A binder for this site had to reconcile oily surfaces with charged ones. On succinate dehydrogenase assembly factor 2 from Algiphilus, an exposed tryptophan sat among arginines, while a neighbouring patch of methionine, proline and tryptophan bordered acidic residues. Covering such surfaces can pay, but stripping water from a charge is costly unless a partner takes its place.

The target sequence was: MRRYTGRMTDTSIPRELRWRLRRGMKELDLVLTRWAEDCYAEASDESRQAFHALLDQEDPDLWSWLMGYRPPPPGVIADMIDDLRRYR

The starting binder, a nanobody, was: EVQLVESGGGLVQPGGSLTLSCAASGSISGINNAAWYRQAPGKKRELVAGIFSDGETIYMDSVKGRFTISRDNAKNSVYLQMNSLRAEDTAVYYCAARIILADDPGFTHLYWGQGTLVTVSS

Structure prediction before any mutation:
């Protein structure tokens, strides 16, 4: 079966964002990708910037924050984690 | 200490071809996702092509049809075949890869190479 990286339309998520979303941890990738596909285009500039800042963090930190094992740093990261956790 | 080392850059004429290589070394279990980026003088670094662990690929429009990203998991290596090169492809090319460390197999960690220069001029 041929696989095409743009099987979802190339205009739904910028290609660089799509690369950054697929980090190799299935559960984390699902949470991040769902929010990006559903919310990114309609999000405020502040929310989009916060999401990009979140993607710069290490996967163990992201997972710990999303699962509630550890609190995130206060500020834009914490706000974004709160949004992701409410979104499911 | 994981290292990504790019090679294969150089001077090439317009219309020519080059193959870039990126080899990961260190205490690793493997490469998950990998990509090539490039940065031309005075410009922001930009994604060129990416390859996922399952072999799925993505390309930016500026290189689609001319460049091919591939991987060799046995050699922990990623490649960029660049054909029909143009002056605007002149840049430092960087390998980026999400590495699975031998002692932390539940997560991936992003590493960057130091870059290899590609110059396309007559």
């Amino acid at each position: 079966m041929r696989r095409y990286t743009g099987r979802m339309t190339d205009t739904s998520i910028p290609r660089e964002l799509r690369w950054r979303l697929r980090r190799g941890m299935k559960e984390l990738d699902l949470v991040l990708t769902r929010w990006a596909e559903d919310c990114y285009a309609e999000a405020s500039d502040e929310s989009r910037q916060a999401f990009h800042a979140l993607l710069d963090q290490e996967d163990p930190d992201l997972w710990s924050w999303l699962m509630g094992y550890r609190p995130p740093p206060p500020g834009v990261i914490a706000d974004m984690i709160d949004d992701l956790r409410r979104y499911r | 200490e994981v290292q990504l080392v790019e090679s294969g850059g150089g001077l090439v004429q317009p219309g020519g071809s080059l193959t870039l290589s990126c080899a990961a070394s260190g205490s690793i279990s493997g490469i998950n996702n990998a990509a090539w980026y490039r940065q031309a003088p005075g410009k922001k670094r930009e994604l060129v092509a990416g390859i996922f662990s399952d072999g799925e690929t993505i390309y930016m429009d500026s290189v689609k049809g001319r460049f091919t990203i591939s991987r060799d998991n046995a050699k922990n290596s990623v490649y960029l075949q660049m054909n029909s090169l143009r002056a605007e492809d002149t840049a430092v090319y960087y390998c980026a890869a999400r590495i699975i460390l031998a002692d932390d197999p539940g997560f991936t960690h992003l590493y960057w190479g130091q870059g290899t220069l590609v110059t396309v001029s007559s």

Residues were numbered sequentially along each chain, without an antibody numbering scheme. Nothing was measured: the structures were computed, and each mutation's effect was inferred from a model's assessment of the interface.

At the start, the binder's Asn33, Ala35, Leu47, Phe52 and Ile58 surrounded target Trp19, while its Asp54 and Glu56 paired with target Arg22. From CDR3, the third binding loop, Arg98 and Thr108 engaged target Arg23 and Asp59, and Phe107 lay across target Met25, Asp59, Pro60 and Trp63. Each step was built on, and compared with, the best design so far, the incumbent.

## Step 1: Positions 34 and 98

Ala34→Asp + Arg98→Asp was predicted to weaken binding greatly. Binder Ala34 had only grazed target Trp19, whereas Arg98 had formed a salt bridge with target Asp59 and leaned against target Arg23 despite their shared charge. The variant could not be placed reliably. An acid facing Asp59 may have turned attraction into repulsion, though Asp34 could also have disturbed the nanobody's fold.

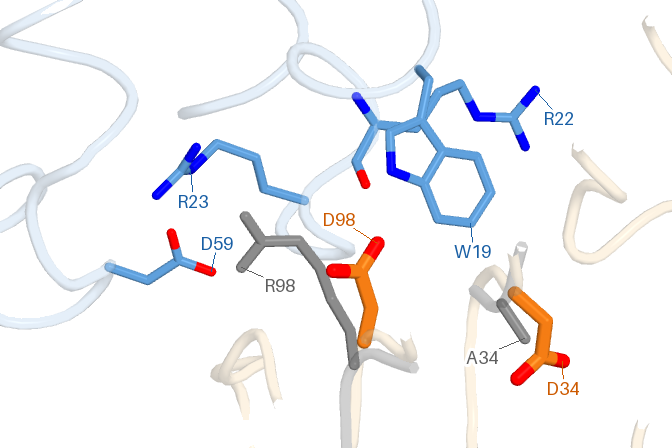
Ala34→Asp + Arg98→Asp is shown with old side chains in gray, new ones in orange, and target Trp19, Arg22, Arg23 and Asp59 in blue. Dashes in these pictures mark polar contacts in a single prediction; only those that persist from model to model count as bonds in the text.

## Step 2: Positions 35 and 58

With Ala35→Phe + Ile58→Leu, predicted binding weakened sharply. Both original side chains had rested against target Trp19, and no dependable arrangement emerged for the variant. A phenyl ring in place of a methyl group plausibly crowded the tryptophan, but the leucine's share remained unknown.

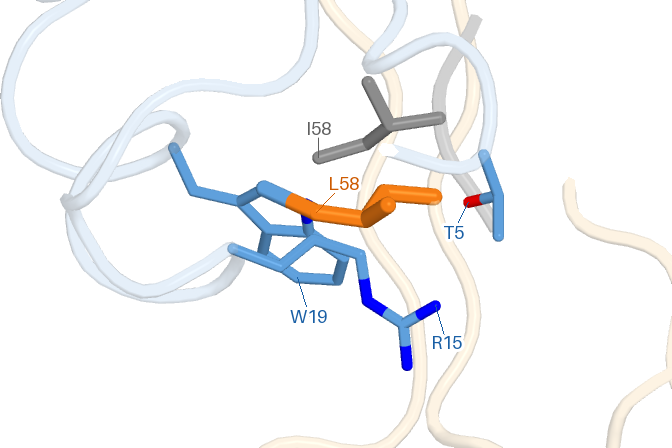
Ile58→Leu appears beside target Thr5, Arg15 and Trp19.

## Step 3: Positions 52 and 105

Phe52→Ser + Pro105→Gly left predicted binding essentially unchanged, and the starting design remained the incumbent. The phenylalanine had covered target Trp19 and Arg22, which the serine scarcely reached, while binder position 105 made no consistent contact in either form. The aromatic ring therefore seemed dispensable, despite its place in the interface.

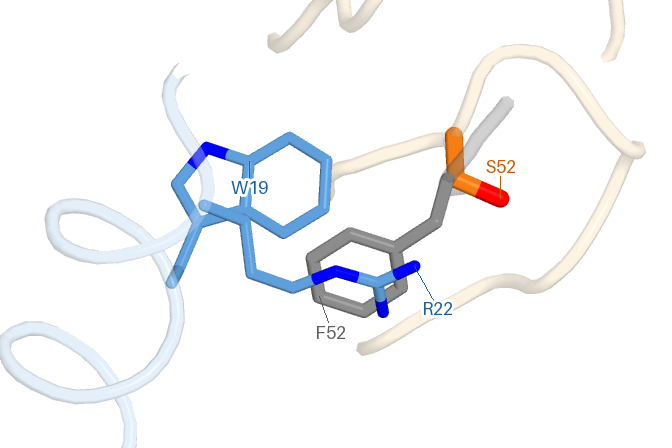
Phe52→Ser is drawn with target Trp19 and Arg22.

## Step 4: Positions 32 and 98

A large weakening of binding was predicted for Asn32→Asp + Arg98→Trp. Binder Asn32 had only brushed target Arg23 and Gly24, and the variant's placement was too uncertain to reveal new contacts. Tryptophan could not reproduce the arginine's salt bridge to target Asp59, a likely cost, though inseparable here from that of the added acid.

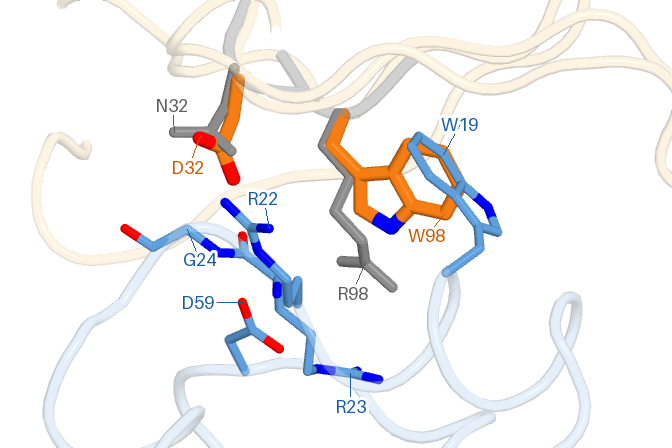
Asn32→Asp + Arg98→Trp is overlaid on the earlier design's pose, with target Trp19, Arg22, Arg23, Gly24 and Asp59.

## Step 5: Positions 52 and 98

Phe52→Gln + Arg98→Glu was predicted to weaken binding severely, and no trustworthy complex resulted. Losing the ring over target Trp19 and Arg22 had been tolerated in step 3, so suspicion fell on the charge reversal. Glutamate might have suited target Arg23, but it would also have faced target Asp59.

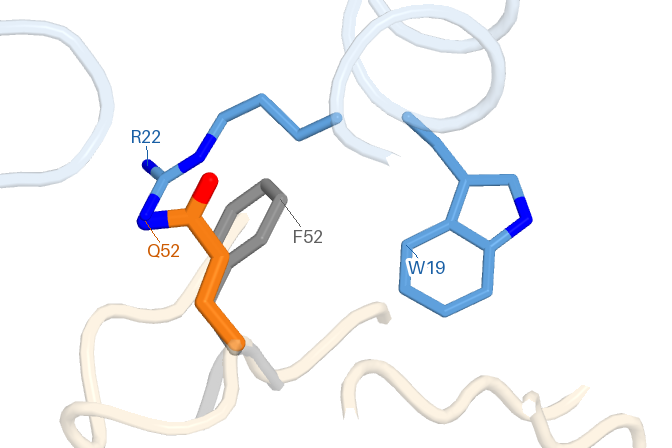
Phe52→Gln is superimposed on the earlier design's pose beside target Trp19 and Arg22.

## Step 6: Positions 33 and 98

After Asn33→Leu + Arg98→Pro, modelled binding was far weaker and the binder's position unresolved. Leucine's side chain could not replace Asn33's hydrogen bond to the backbone of target Arg22. Proline offered target Asp59 no charge and would have constrained the base of CDR3, so either mutation could have hurt.

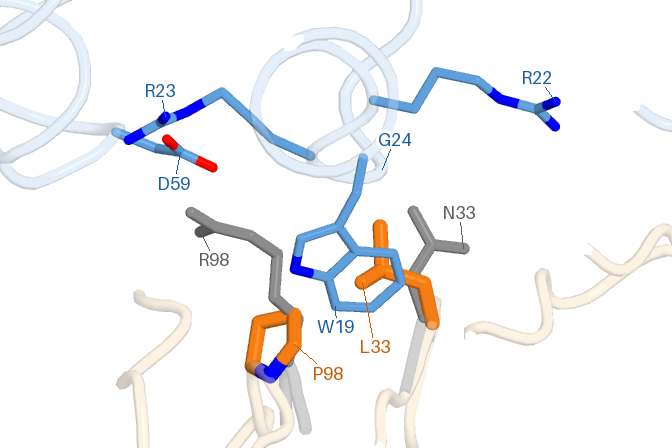
Asn33→Leu + Arg98→Pro is laid onto the earlier design's pose near target Trp19, Arg22, Arg23, Gly24 and Asp59.

## Step 7: Positions 56 and 107

Glu56→Ala + Phe107→Arg was expected to weaken binding greatly. The first mutation removed a salt bridge to target Arg22, and the second put a charge where a ring had covered target Met25, Pro60 and Trp63. That largely nonpolar patch probably suited arginine poorly, although there was no reliable structure to confirm it.

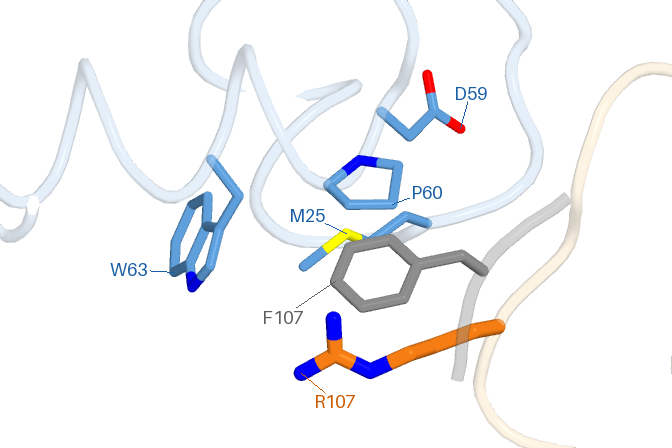
Phe107→Arg is shown with target Met25, Asp59, Pro60 and Trp63.

## Step 8: Positions 33 and 57

For Asn33→Tyr + Thr57→Tyr, the prediction was weaker binding. Binder Asn33 had touched target Trp19 and bonded to the backbone of target Arg22, while Thr57 had no regular partner. A bulky ring may have spoiled that backbone bond, but the variant's geometry remained uncertain.

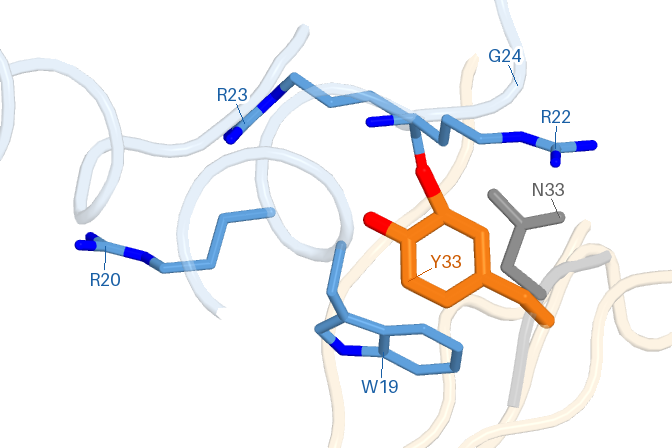
Asn33→Tyr appears among target Trp19, Arg20, Arg22, Arg23 and Gly24.

## Step 9: Positions 52 and 106

Phe52→Ser + Gly106→Pro was predicted to strengthen binding greatly, and the variant became the incumbent. The serine again only skimmed target Trp19 and Arg22, but the proline met target Met25, where glycine had made no lasting contact. Nearby, binder Thr108 gained contact with target Gly24 and a hydrogen bond from its own backbone to target Asp59, and binder His109 hydrogen-bonded to target Glu58.

Because Ser52 had also appeared in the neutral step 3, the proline was the likelier contributor, although it was never tested alone. Exchanging flexible glycine for rigid proline may have held CDR3 in a shape that fitted the target.

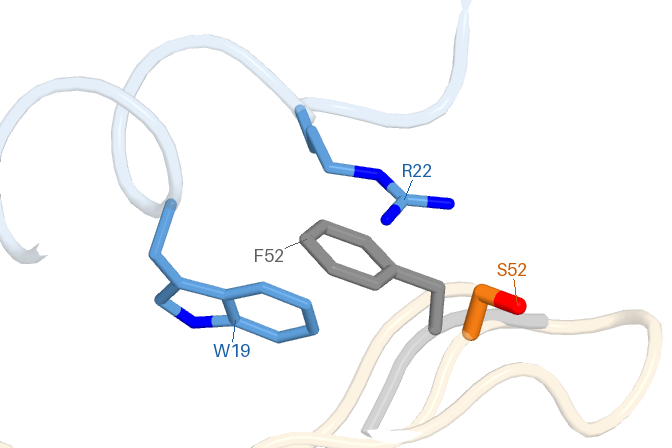
Phe52→Ser is pictured next to target Trp19 and Arg22.

## Step 10: Positions 106 and 109

Pro106→Tyr + His109→Lys weakened predicted binding. Tyrosine still reached target Met25, and lysine formed a salt bridge with target Glu58 in place of histidine's hydrogen bond. However, histidine's contact with target Pro60 disappeared, as did the contacts binder Thr108 had just gained. The loop's shape perhaps mattered more than an added charge pair.

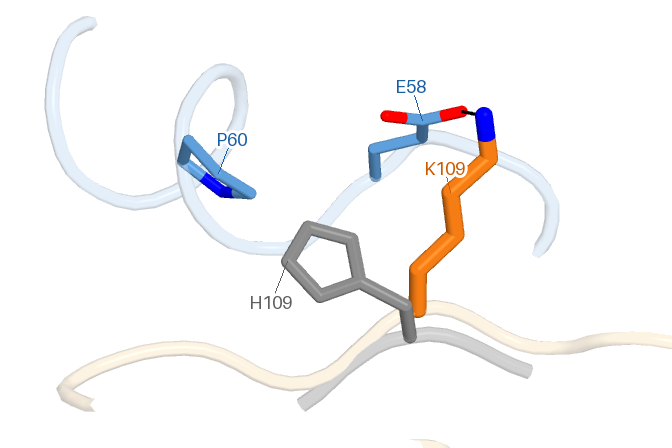
His109→Lys is drawn with target Glu58 and Pro60.

## Step 11: Positions 35 and 58

Ala35→Ile + Ile58→Trp was predicted to weaken binding sharply. Both larger residues still met target Trp19, and the new tryptophan also lay against target Arg15. Yet binder Asn33, Leu47 and Tyr59 lost their respective contacts with target Trp19, Glu16 and Arg15, suggesting that the extra bulk had wedged the surfaces apart.

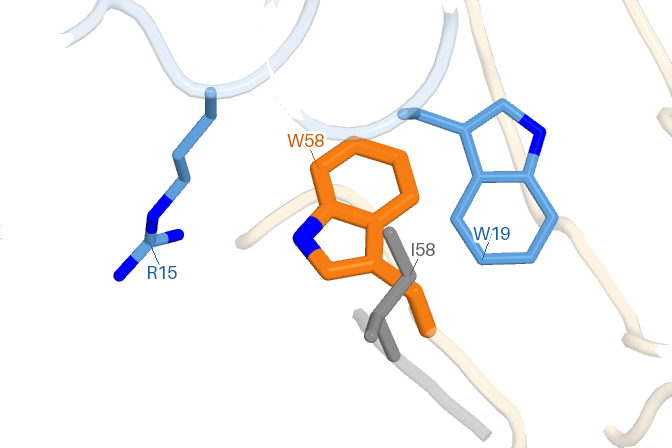
Ile58→Trp appears beside target Arg15 and Trp19.

## Step 12: Positions 32 and 99

With Asn32→Ser + Ile99→Val, binding was predicted to strengthen, and both mutations were carried forward. The asparagine had rested on target Gly24, whereas the serine only grazed target Arg23 and Gly24. Binder position 99 had no persistent partner before or after. The contacts did not explain this gain.

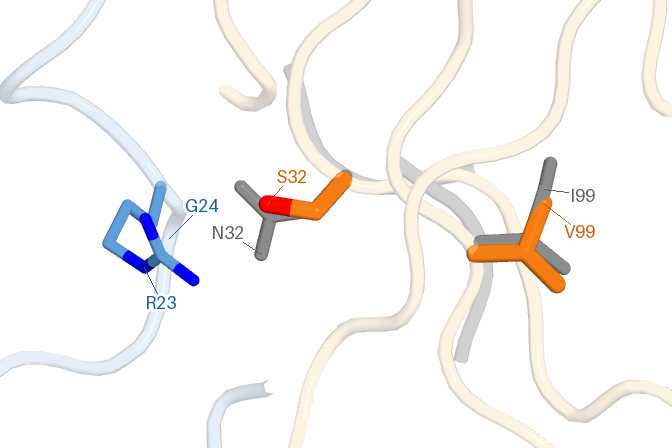
Asn32→Ser + Ile99→Val is shown with target Arg23 and Gly24.

## Step 13: Positions 58 and 106

Ile58→Tyr + Pro106→Phe was expected to weaken binding. Both rings reached farther, with tyrosine adding target Glu16 to Arg15 and Trp19, and phenylalanine covering target Met25 and Trp63. Binder Asp54 gained a salt bridge to target Arg22, and Ser32 bonded to the backbone of target Arg23, but Thr108 lost its own bond to that backbone. Broader contact apparently did not compensate for a disturbed CDR3.

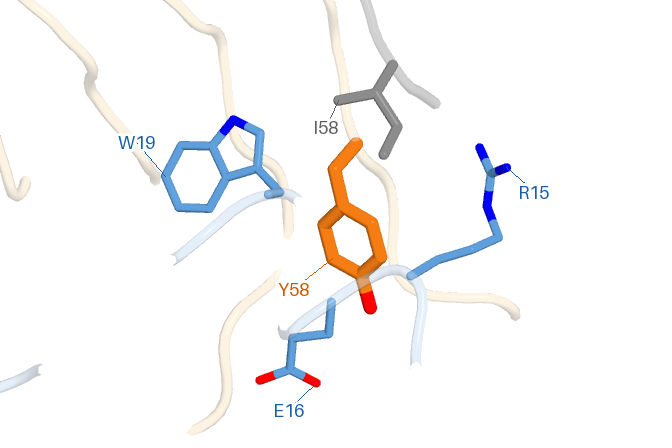
Ile58→Tyr is pictured with target Arg15, Glu16 and Trp19.

## Step 14: Positions 52, 104 and 108

Ser52→Asn + Asp104→Tyr + Thr108→Val greatly weakened computed binding, leaving no credible placement. Binder Ser52 and Asp104 had been marginal at the interface, but Thr108 had hydrogen-bonded to target Asp59 and the backbone of target Arg23. Valine kept threonine's shape without its hydroxyl, a plausible cause that the accompanying mutations left unproven.

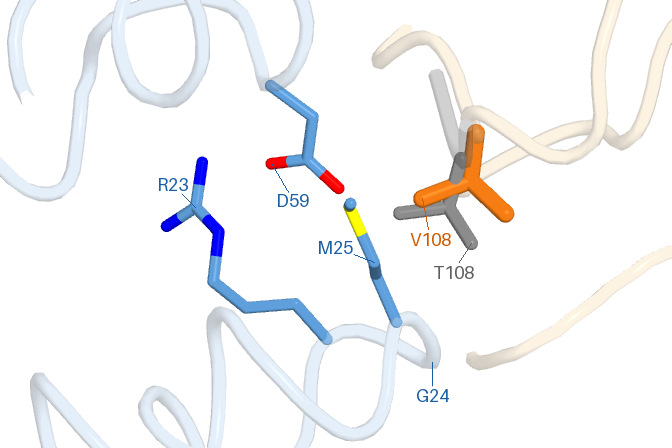
Thr108→Val appears among target Arg23, Gly24, Met25 and Asp59.

## Step 15: Positions 35 and 58

For Ala35→Leu + Ile58→Gln, binding was predicted to weaken. Both new residues touched target Trp19, but glutamine gave up isoleucine's contact with target Arg15, and binder Asn33 and Leu47 came away from the tryptophan. New hydrogen bonds from binder Ser32 to the target's Arg23 backbone and from binder Tyr37 to target Glu16 seemingly could not offset the poorer fit.

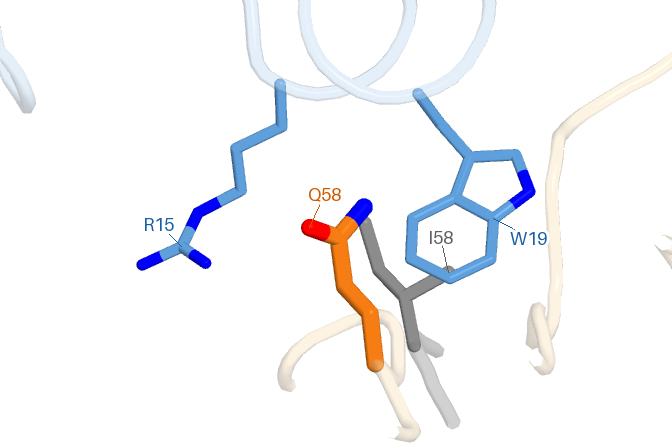
Ile58→Gln is drawn beside target Arg15 and Trp19.

## Step 16: Positions 58 and 109

Ile58→Val + His109→Arg weakened modelled binding. The shorter valine retained target Trp19 but no longer reached target Arg15. Arginine abandoned histidine's contact with target Pro60 and hardly engaged target Glu58, so both mutations may have cost close packing.

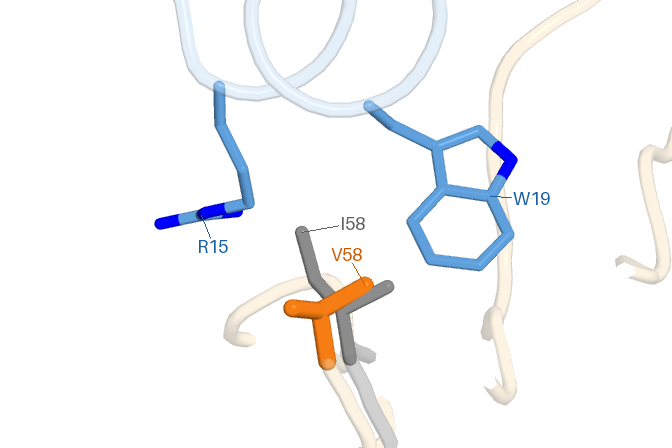
Ile58→Val is shown with target Arg15 and Trp19.

## Step 17: Positions 30, 33 and 51

Gly30→Arg + Asn33→Arg + Ile51→Leu was predicted to strengthen binding, giving a new incumbent. Binder Arg33 preserved asparagine's contacts, added a hydrogen bond to the backbone of target Trp19, and stretched along target Arg22 and Arg23. Its reach and hydrogen-bond donors may have outweighed repulsion from Arg22. Binder position 30 still had no stable contact and position 51 still only brushed the tryptophan, though indirect contributions remained possible.

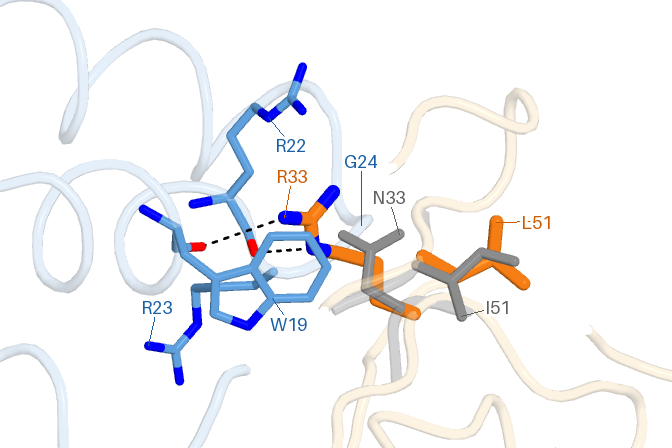
Asn33→Arg + Ile51→Leu appears with target Trp19, Arg22, Arg23 and Gly24.

## Step 18: Positions 33, 35 and 107

With Arg33→Tyr + Ala35→Val + Phe107→Met, predicted binding weakened greatly. Tyrosine lay against target Trp19 and Arg20 but lacked arginine's backbone hydrogen bonds, while valine and methionine kept their predecessors' partners. Binder Ser32 and Ser53 gained bonds to the target backbone at Arg23 and Arg22 respectively, but Thr108 lost its bond to Arg23. This rearrangement may have been costly, although no single mutation could be blamed.

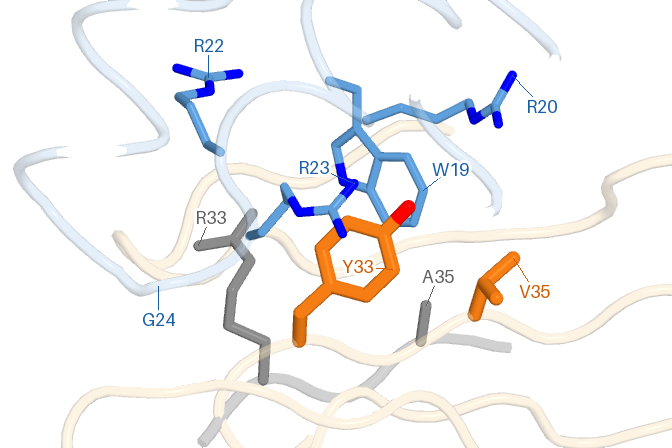
Arg33→Tyr + Ala35→Val is pictured with target Trp19, Arg20, Arg22, Arg23 and Gly24.

## What the predictions favored

The best design came from step 17 and was predicted to bind far more strongly than the start. It carried Gly30→Arg + Asn32→Ser + Asn33→Arg + Ile51→Leu + Phe52→Ser + Ile99→Val + Gly106→Pro, and its interface was modelled with confidence.

Its sequence was: EVQLVESGGGLVQPGGSLTLSCAASGSISRISRAAWYRQAPGKKRELVAGLSSDGETIYMDSVKGRFTISRDNAKNSVYLQMNSLRAEDTAVYYCAARVILADDPPFTHLYWGQGTLVTVSS

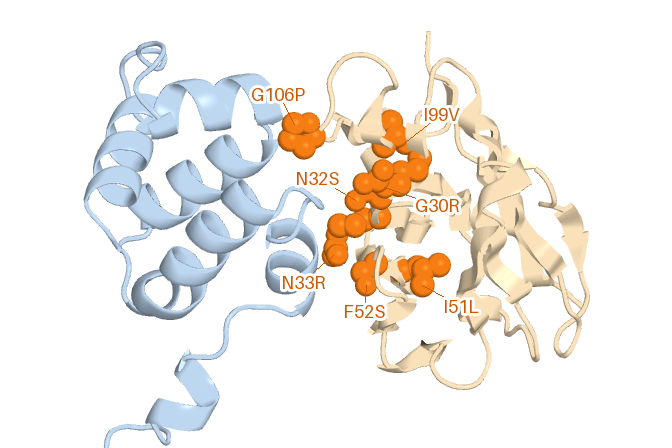
The whole final complex is shown with the target in pale blue, the binder in pale orange, and side chains that differ from the start as orange spheres.

Since mutations always came in groups, preferences at single positions remained inferences. Around target Trp19, the predictions favored a snug nonpolar surface made of the binder's small Ala35 and medium-sized Leu47 and Ile58, with no need for a ring at position 52. Beside it they favored a long hydrogen-bond donor, binder Arg33, reaching the target backbone, while binder Glu56 supplied an acidic partner for target Arg22.

In CDR3, they favored positive Arg98 and hydroxyl-bearing Thr108 facing target Asp59, aromatic Phe107 over target Met25, Pro60 and Trp63, and His109 against that same proline, with binder Pro106 probably steadying the loop. They disfavored variants that replaced binder Arg98, enlarged Ala35, exchanged Ile58 or put tyrosine at position 33. Added bulk was best avoided wherever it came at the expense of the fit around the target's Trp19 or of the hydrogen bonds made by the binder's Thr108.